# Tuning a nanobody against arsenate reductase

The target is arsenate reductase from Carnobacteriaceae: MLVYYGHPTCTTCKRAEKWLDVNNIAYDWKNIKEETPSKELLTQLLENETVTKRRLFNTSGNLYKELGLKDKLDDLTTEEAVAYLINDGMLIRRPFVTNGKEVTVGFKEDQFSEIWG

The starting nanobody, numbered sequentially along the chain: QVQLVESGGGPVEAGGSLRLSCAASGRTYDIRMMAWFRQAPGKEREFLSVLGRYSTRPSIADSVKGRFTMSRDPAKITVYLQMNGLKPEDTAVYYCAAARTSYRSGEVTPSYFDDWGQGTQVTVSS

Modelled complex:
């Protein structure tokens, strides 16, 4: 069972959700503003370098800019970065999709086909 | 939270038609699928139909296939159950349900659904 973290205002999310439905792939939808991926999963992603900090953060978002994270991001420890992300899920790049082991952030159709298809 | 309100039930003669509506309010973007169930006196809830958020073709239970159809208002999170050729055996309380989990093939059970309406009574007289 996939867990899907998205947001109603996210146009990329609409494309990903439609792709999953058309391909008959079930997912549990969660609003990322209200629920984030676990601290443990986010920590693993960054420690294992599965996803870079820049890719995991919603770097185009207003909150990211307001917090001045562009100037800080490279200097954050994994613990500091995860603390930001769990404190406000709008800092996480959407959609965030996982089965507990594998993860995608954002939407690219070929990536979705390889990992979720 | 999602609130669901059914309407359109009531008495109808055998062979007649009814159209049930279910209006959703609250966190409607969370909804991934909506379904119709019914419960006759002394029986368990019976699955009738389900429609996914981005789907245009409902899955319909064999017991009512050809007589019942499900549809959605494209502008709103409102689903309909069109019931034709009604029989006394269709007498039941009809429930609308919504889930945050998207549609899966196979058996659709009440446990998949997070939110339920209060139900609307349909009574089919002979």

The structures here are modeled rather than measured, so read every effect on binding as a prediction.

## 1. R104→Q

Flag on R104→Q: predicted affinity is about unchanged. The binder's CDR3 arginine only grazes target A26, while glutamine rests against N24 in the same loop. Trading one modest contact for another seems to buy nothing, and the starting design remains the incumbent.

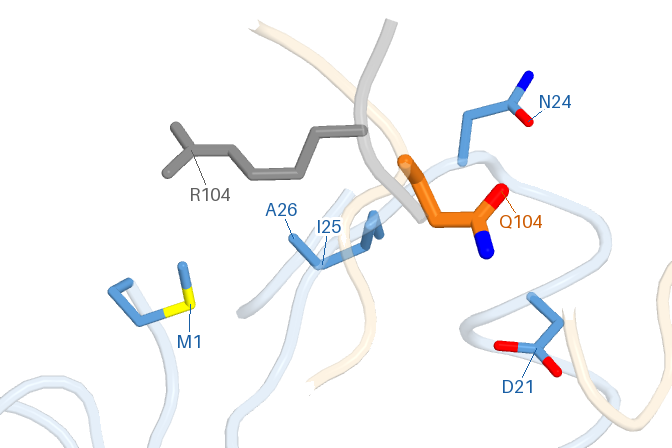
R104→Q near target N24 and A26, with the old side chain gray, the new one orange and target residues blue. Each close-up shows one of several predicted models, with close polar atoms joined by dashes; the text goes by what most predictions agree on, which may be fewer bonds.

## 2. Y29→D + R32→Q + Y54→W

Y29→D + R32→Q + Y54→W: a worse binder in the prediction. In the incumbent, binder Y29 (CDR1) and Y54 (CDR2) hydrogen-bond to target E17, and R32 (CDR1) forms a salt bridge with it. The candidate disturbs this whole cluster and cannot be placed reliably, though no single change can be blamed.

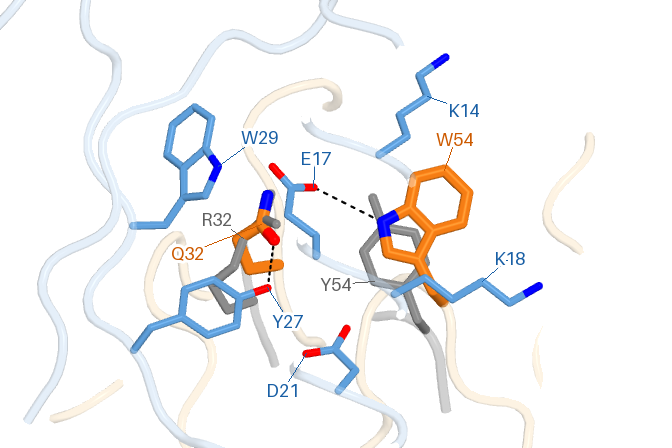
Y54→W and R32→Q with target E17, D21, Y27 and W29.

## 3. S102→A

In the S102→A variant, modeled binding is weaker than in the incumbent. This CDR3 serine pairs backbone to backbone with target Y27 and makes a further hydrogen bond to that residue's backbone. Losing the hydroxyl may matter in this setting, but the candidate's pose is too uncertain to confirm it.

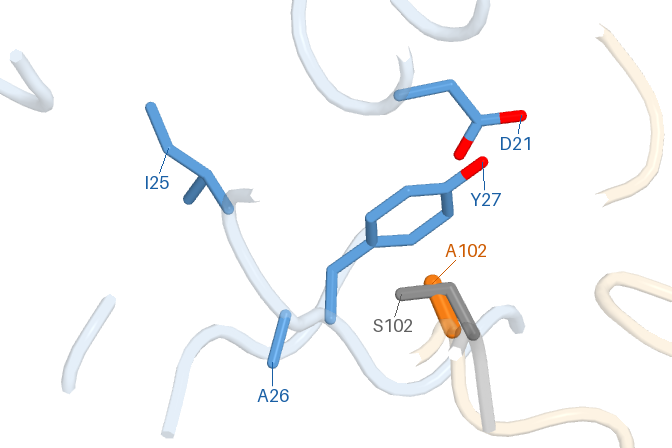
S102→A beside target A26 and Y27.

## 4. R27→V

For R27→V, we'd expect weaker binding than the incumbent's. Binder R27 in CDR1 forms a salt bridge with E34 on a target loop. Valine has neither the reach nor the charge for that, which probably explains why no dependable pose emerges.

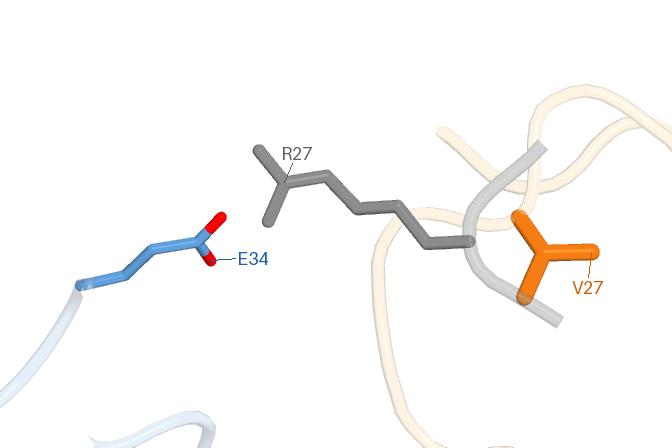
R27→V near target E34, with the variant laid onto the earlier design's pose.

## 5. R100→Y

Flag on R100→Y: a predicted affinity loss. Binder R100 in CDR3 shares a backbone hydrogen bond with target W29 and a salt bridge with E35. Tyrosine could keep the former but not the latter, so lost charge is a plausible cause. The candidate's placement is uncertain.

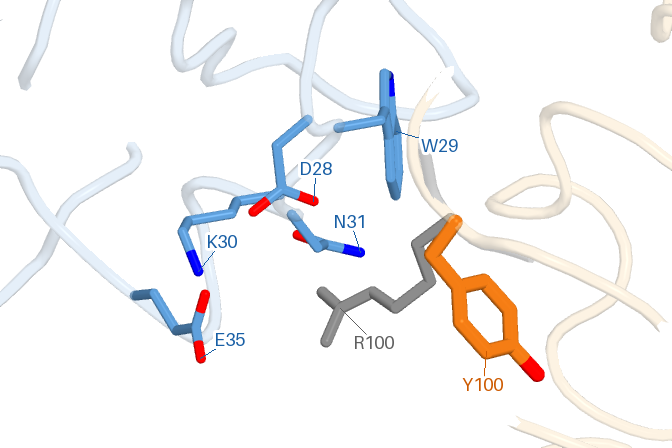
R100→Y near target W29 and E35, overlaid on the earlier design's pose.

## 6. Y29→P + R32→S + R100→I

Y29→P + R32→S + R100→I: predicted to bind worse. The binder gives up its salt bridges to target E17 and E35, plus the ring lying against target P8 and W29. Proline may also constrain CDR1. Without a trustworthy pose, these effects can't be separated.

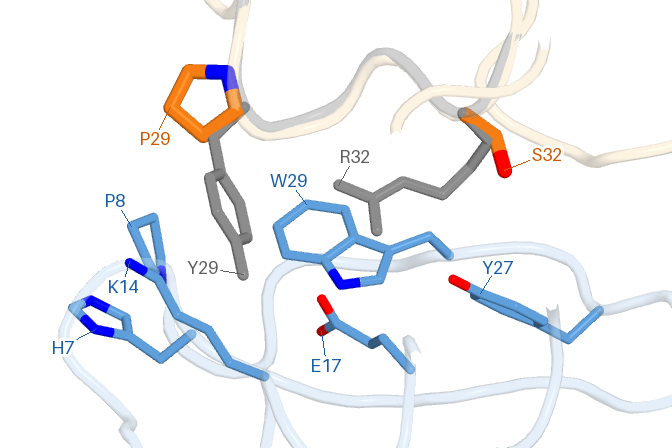
Y29→P and R32→S near target P8, E17 and W29, overlaid on the earlier design's pose.

## 7. Y54→F

With Y54→F, the computed interaction is weaker than the incumbent's. Binder Y54 lies along the target helix at E17, K18 and D21, hydrogen-bonding to E17. Phenylalanine removes only the hydroxyl, yet the pose becomes unreliable, suggesting that this charged surface prefers a ring with a polar tip.

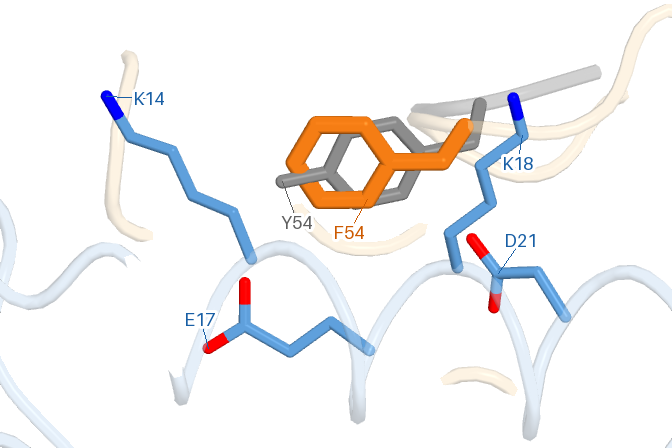
Y54→F against target E17, K18 and D21.

## 8. R27→L + Y29→L

For R27→L + Y29→L, we'd expect binding to fall below the incumbent's. Leucines in CDR1 can replace neither the salt bridge to target E34 nor the hydrogen bond to E17. The model finds no convincing placement, so plain hydrophobic bulk looks like a poor substitute.

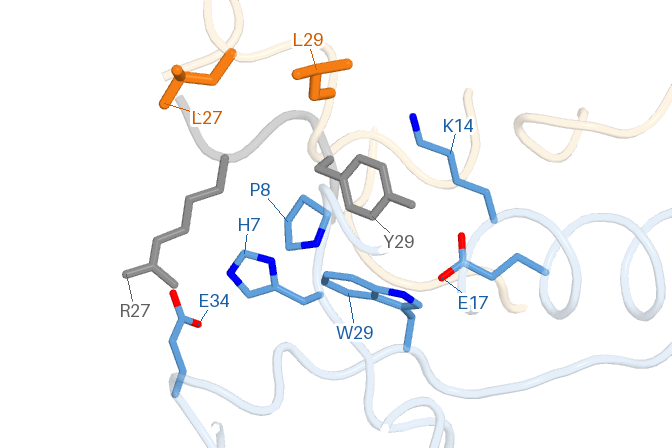
Y29→L and R27→L near target P8, E17, W29 and E34.

## 9. D30→K + S102→A

Flag on D30→K + S102→A: affinity is predicted to drop. Binder D30 in CDR1 rests against target W29, and the change reverses its charge. The pose is unresolved, and since S102→A already hurt alone, we learn little about lysine beyond its failure to compensate.

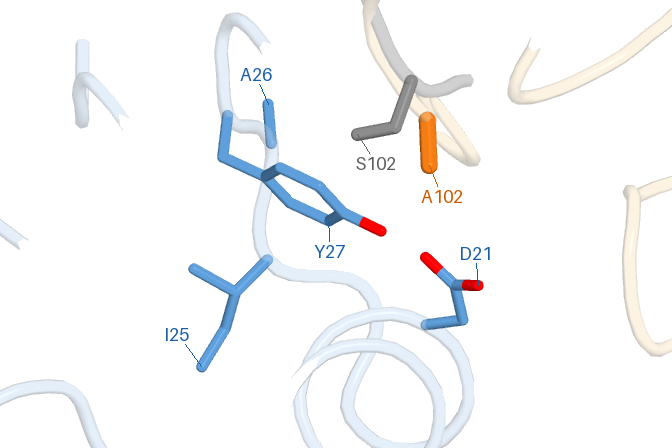
S102→A near target I25, A26 and Y27.

## 10. G52→A + T101→R

G52→A + T101→R: a far better binder, by prediction. In CDR2, glycine had no consistent contact, whereas alanine meets target D21. In CDR3, threonine touched target M1, whereas arginine lies against D28 on the strand and forms a salt bridge with it.

Filling a small gap and pairing with an acid could both help, and neither is tested alone. The pair is carried forward as the new incumbent.

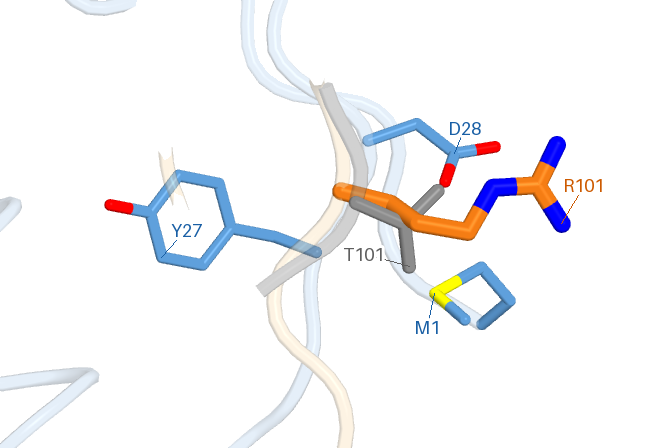
T101→R with target M1, Y27 and D28.

## 11. Y29→V

In the Y29→V variant, modeled binding is far weaker than in the new incumbent. Valine still touches target P8 but loses the tyrosine's contact with target W29 and its hydrogen bond to E17. This isolated change suggests that the position needs a large ring able to span the patch.

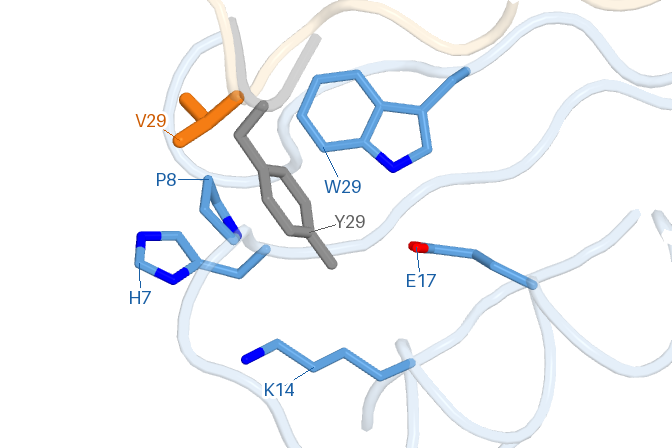
Y29→V among target P8, E17 and W29.

## 12. R32→I + R101→K

For R32→I + R101→K, we'd expect much weaker binding than the incumbent's. Binder R32 bridges to target E17 while lying against target Y27 and W29, and isoleucine cannot do both jobs. Lysine keeps the charge facing target D28 but has a different reach. The pose is uncertain, and either change could contribute.

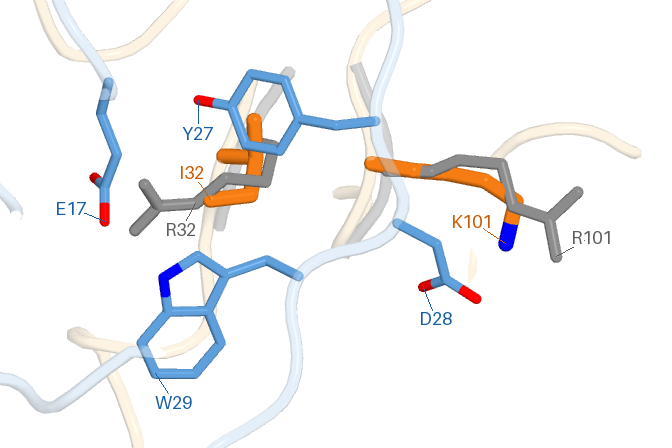
R32→I and R101→K with target E17, Y27, D28 and W29.

## 13. Y54→H + Y112→A

Flag on Y54→H + Y112→A: a predicted loss of affinity. Histidine keeps the contacts with the target helix, including a backbone hydrogen bond to D21, and adds a hydrogen bond to E17 that this incumbent's Y54 lacks. Position 112 in CDR3 has no regular target contact either way. The contacts don't explain the loss.

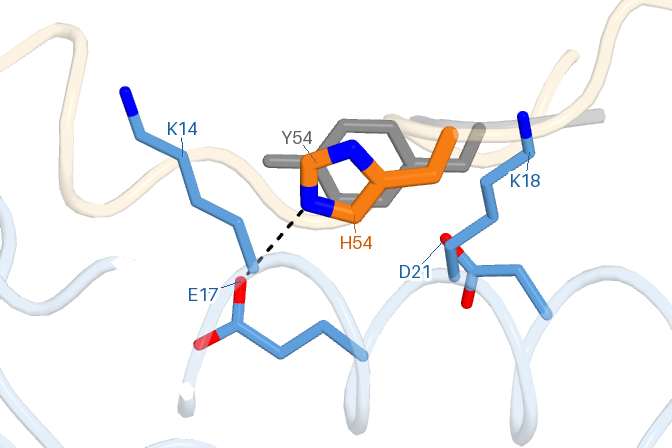
Y54→H against target K14, E17, K18 and D21.

## 14. Y29→R + R32→K + R104→E

Y29→R + R32→K + R104→E: computed to be a far worse binder. The candidate removes the binder's ring from target P8 and W29, shortens the partner of E17, and reverses the charge beside N24. No reliable pose results. Given Y29→V, the missing tyrosine is a reasonable suspect, though not isolated here.

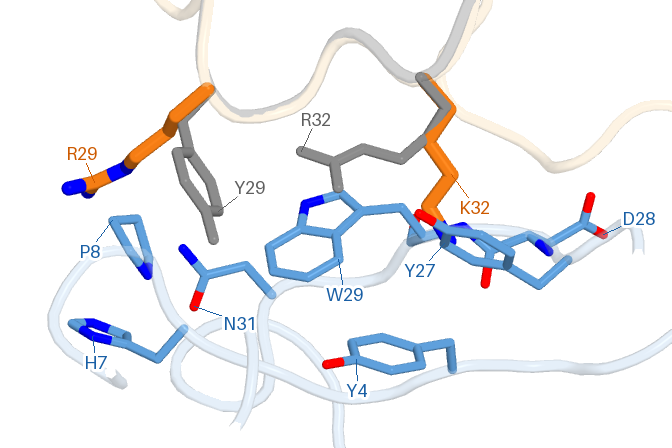
R32→K and Y29→R near target P8, Y27 and W29, overlaid on the earlier design's pose.

## 15. S102→A

With S102→A, the modeled interaction is stronger than the incumbent's. Alanine gives up the serine's extra hydrogen bond but keeps the backbone pairing and close contact with target Y27.

The same change hurt the starting design. Perhaps A52 and R101 now hold the binder well enough to make the hydroxyl dispensable, although the contacts don't show why removing it helps. A102 joins the incumbent.

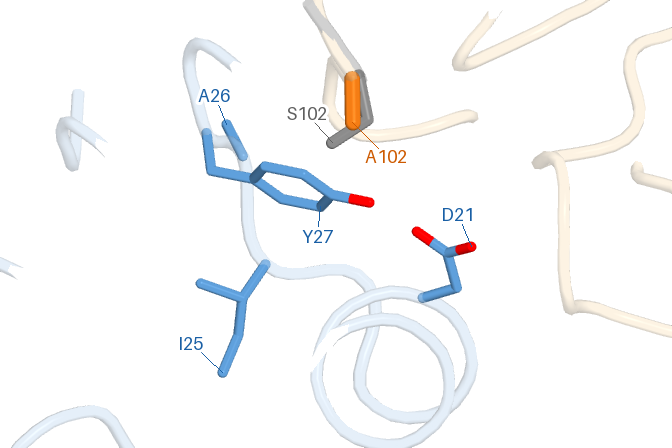
S102→A with target D21, A26 and Y27.

## 16. R57→I + R100→K

For R57→I + R100→K, we'd expect binding on par with the incumbent's. Position 57 in CDR2 stays clear of the target. Binder R100 by now only brushes target W29, as does lysine, so there appears to be little to lose. The incumbent stays.

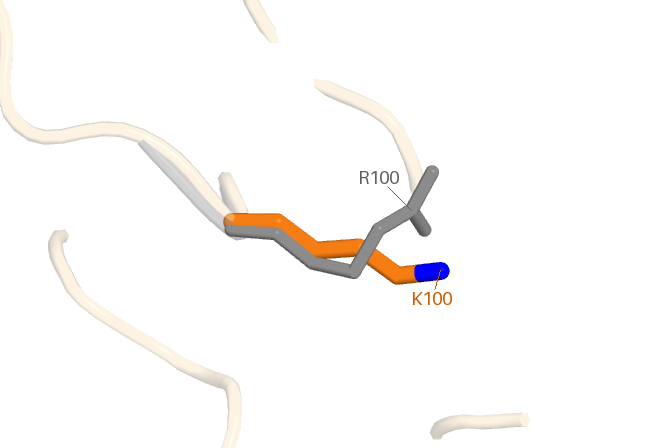
R100→K, with no target residue close enough to draw.

## 17. D30→E + R57→I + F113→M

Flag on D30→E + R57→I + F113→M: lower predicted affinity. Binder E30 sits more snugly against target W29 but approaches the like charge of E34. Positions 57 and 113 make no lasting target contact.

Elsewhere, binder R100 regains its backbone bond to target W29, while Y103 loses target M1 and S105 loses its backbone bond to N24. That shift in CDR3 may be the cost, but it can't be assigned to one change.

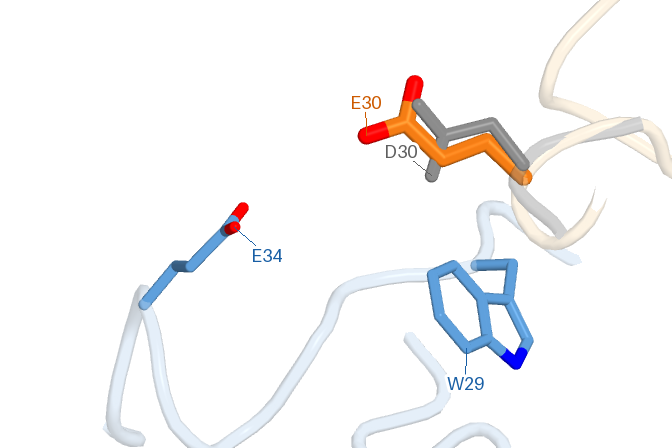
D30→E near target W29 and E34.

## 18. D30→E + T56→D + S105→Y

D30→E + T56→D + S105→Y: a better binder in the prediction. Binder E30 again sits near target E34, D56 in CDR2 has no stable target contact, and Y105 in CDR3 keeps the backbone hydrogen bond to target N24. These contacts don't account for the gain, but E30 is evidently tolerable in this combination. All three changes are kept.

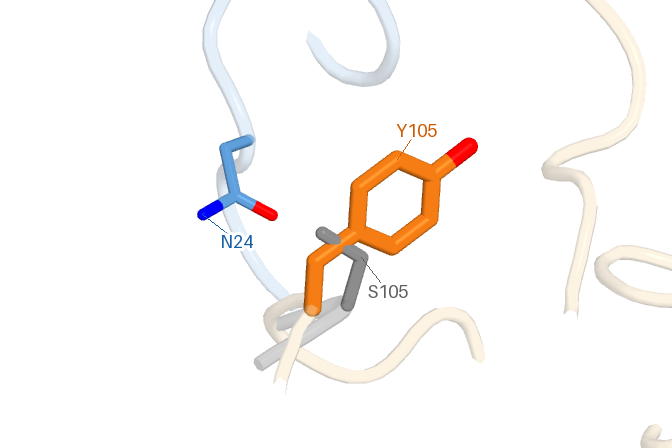
S105→Y beside target N24.

## What the target wants

The best design overall carries D30→E + G52→A + T56→D + T101→R + S102→A + S105→Y. It has a confidently modeled interface and is predicted to bind far better than the start.

Its sequence is: QVQLVESGGGPVEAGGSLRLSCAASGRTYEIRMMAWFRQAPGKEREFLSVLARYSDRPSIADSVKGRFTMSRDPAKITVYLQMNGLKPEDTAVYYCAAARRAYRYGEVTPSYFDDWGQGTQVTVSS

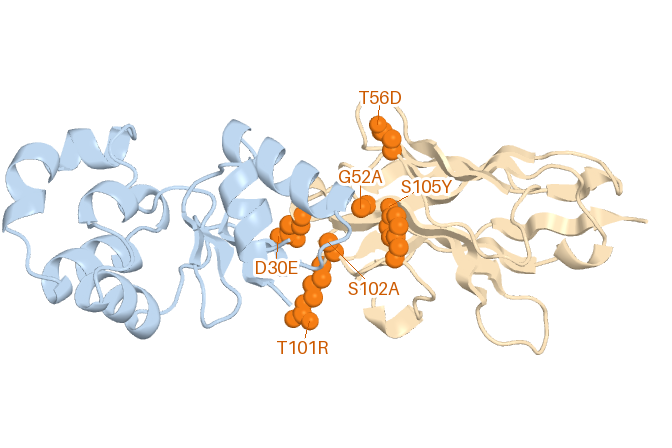
The final complex, with the target pale blue, the binder pale orange and side chains that differ from the start as orange spheres.

The predictions favor arginines facing the target's acids: binder R27 at E34, R32 at E17 and R101 at D28. They also favor tyrosines at binder position 29, against target P8 and W29, and at 54, along the helix from K14 to D21. Alanine at binder 52 fits beside target D21, though it shares credit for the large gain with R101.

In CDR3, the favored design pairs the backbone of A102 with target Y27, rests Y103 on target M1, and hydrogen-bonds to target N24 through R104 and Y105. Alanine at 102 is favored only once A52 and R101 are present.

The models argue against trading the key arginines or tyrosines for aliphatic side chains, or removing the hydroxyl of Y54. Binder positions 57 and 100 look more forgiving in the improved background, as 104 did at the start, but even a conservative change deserves a retest when its neighbors change.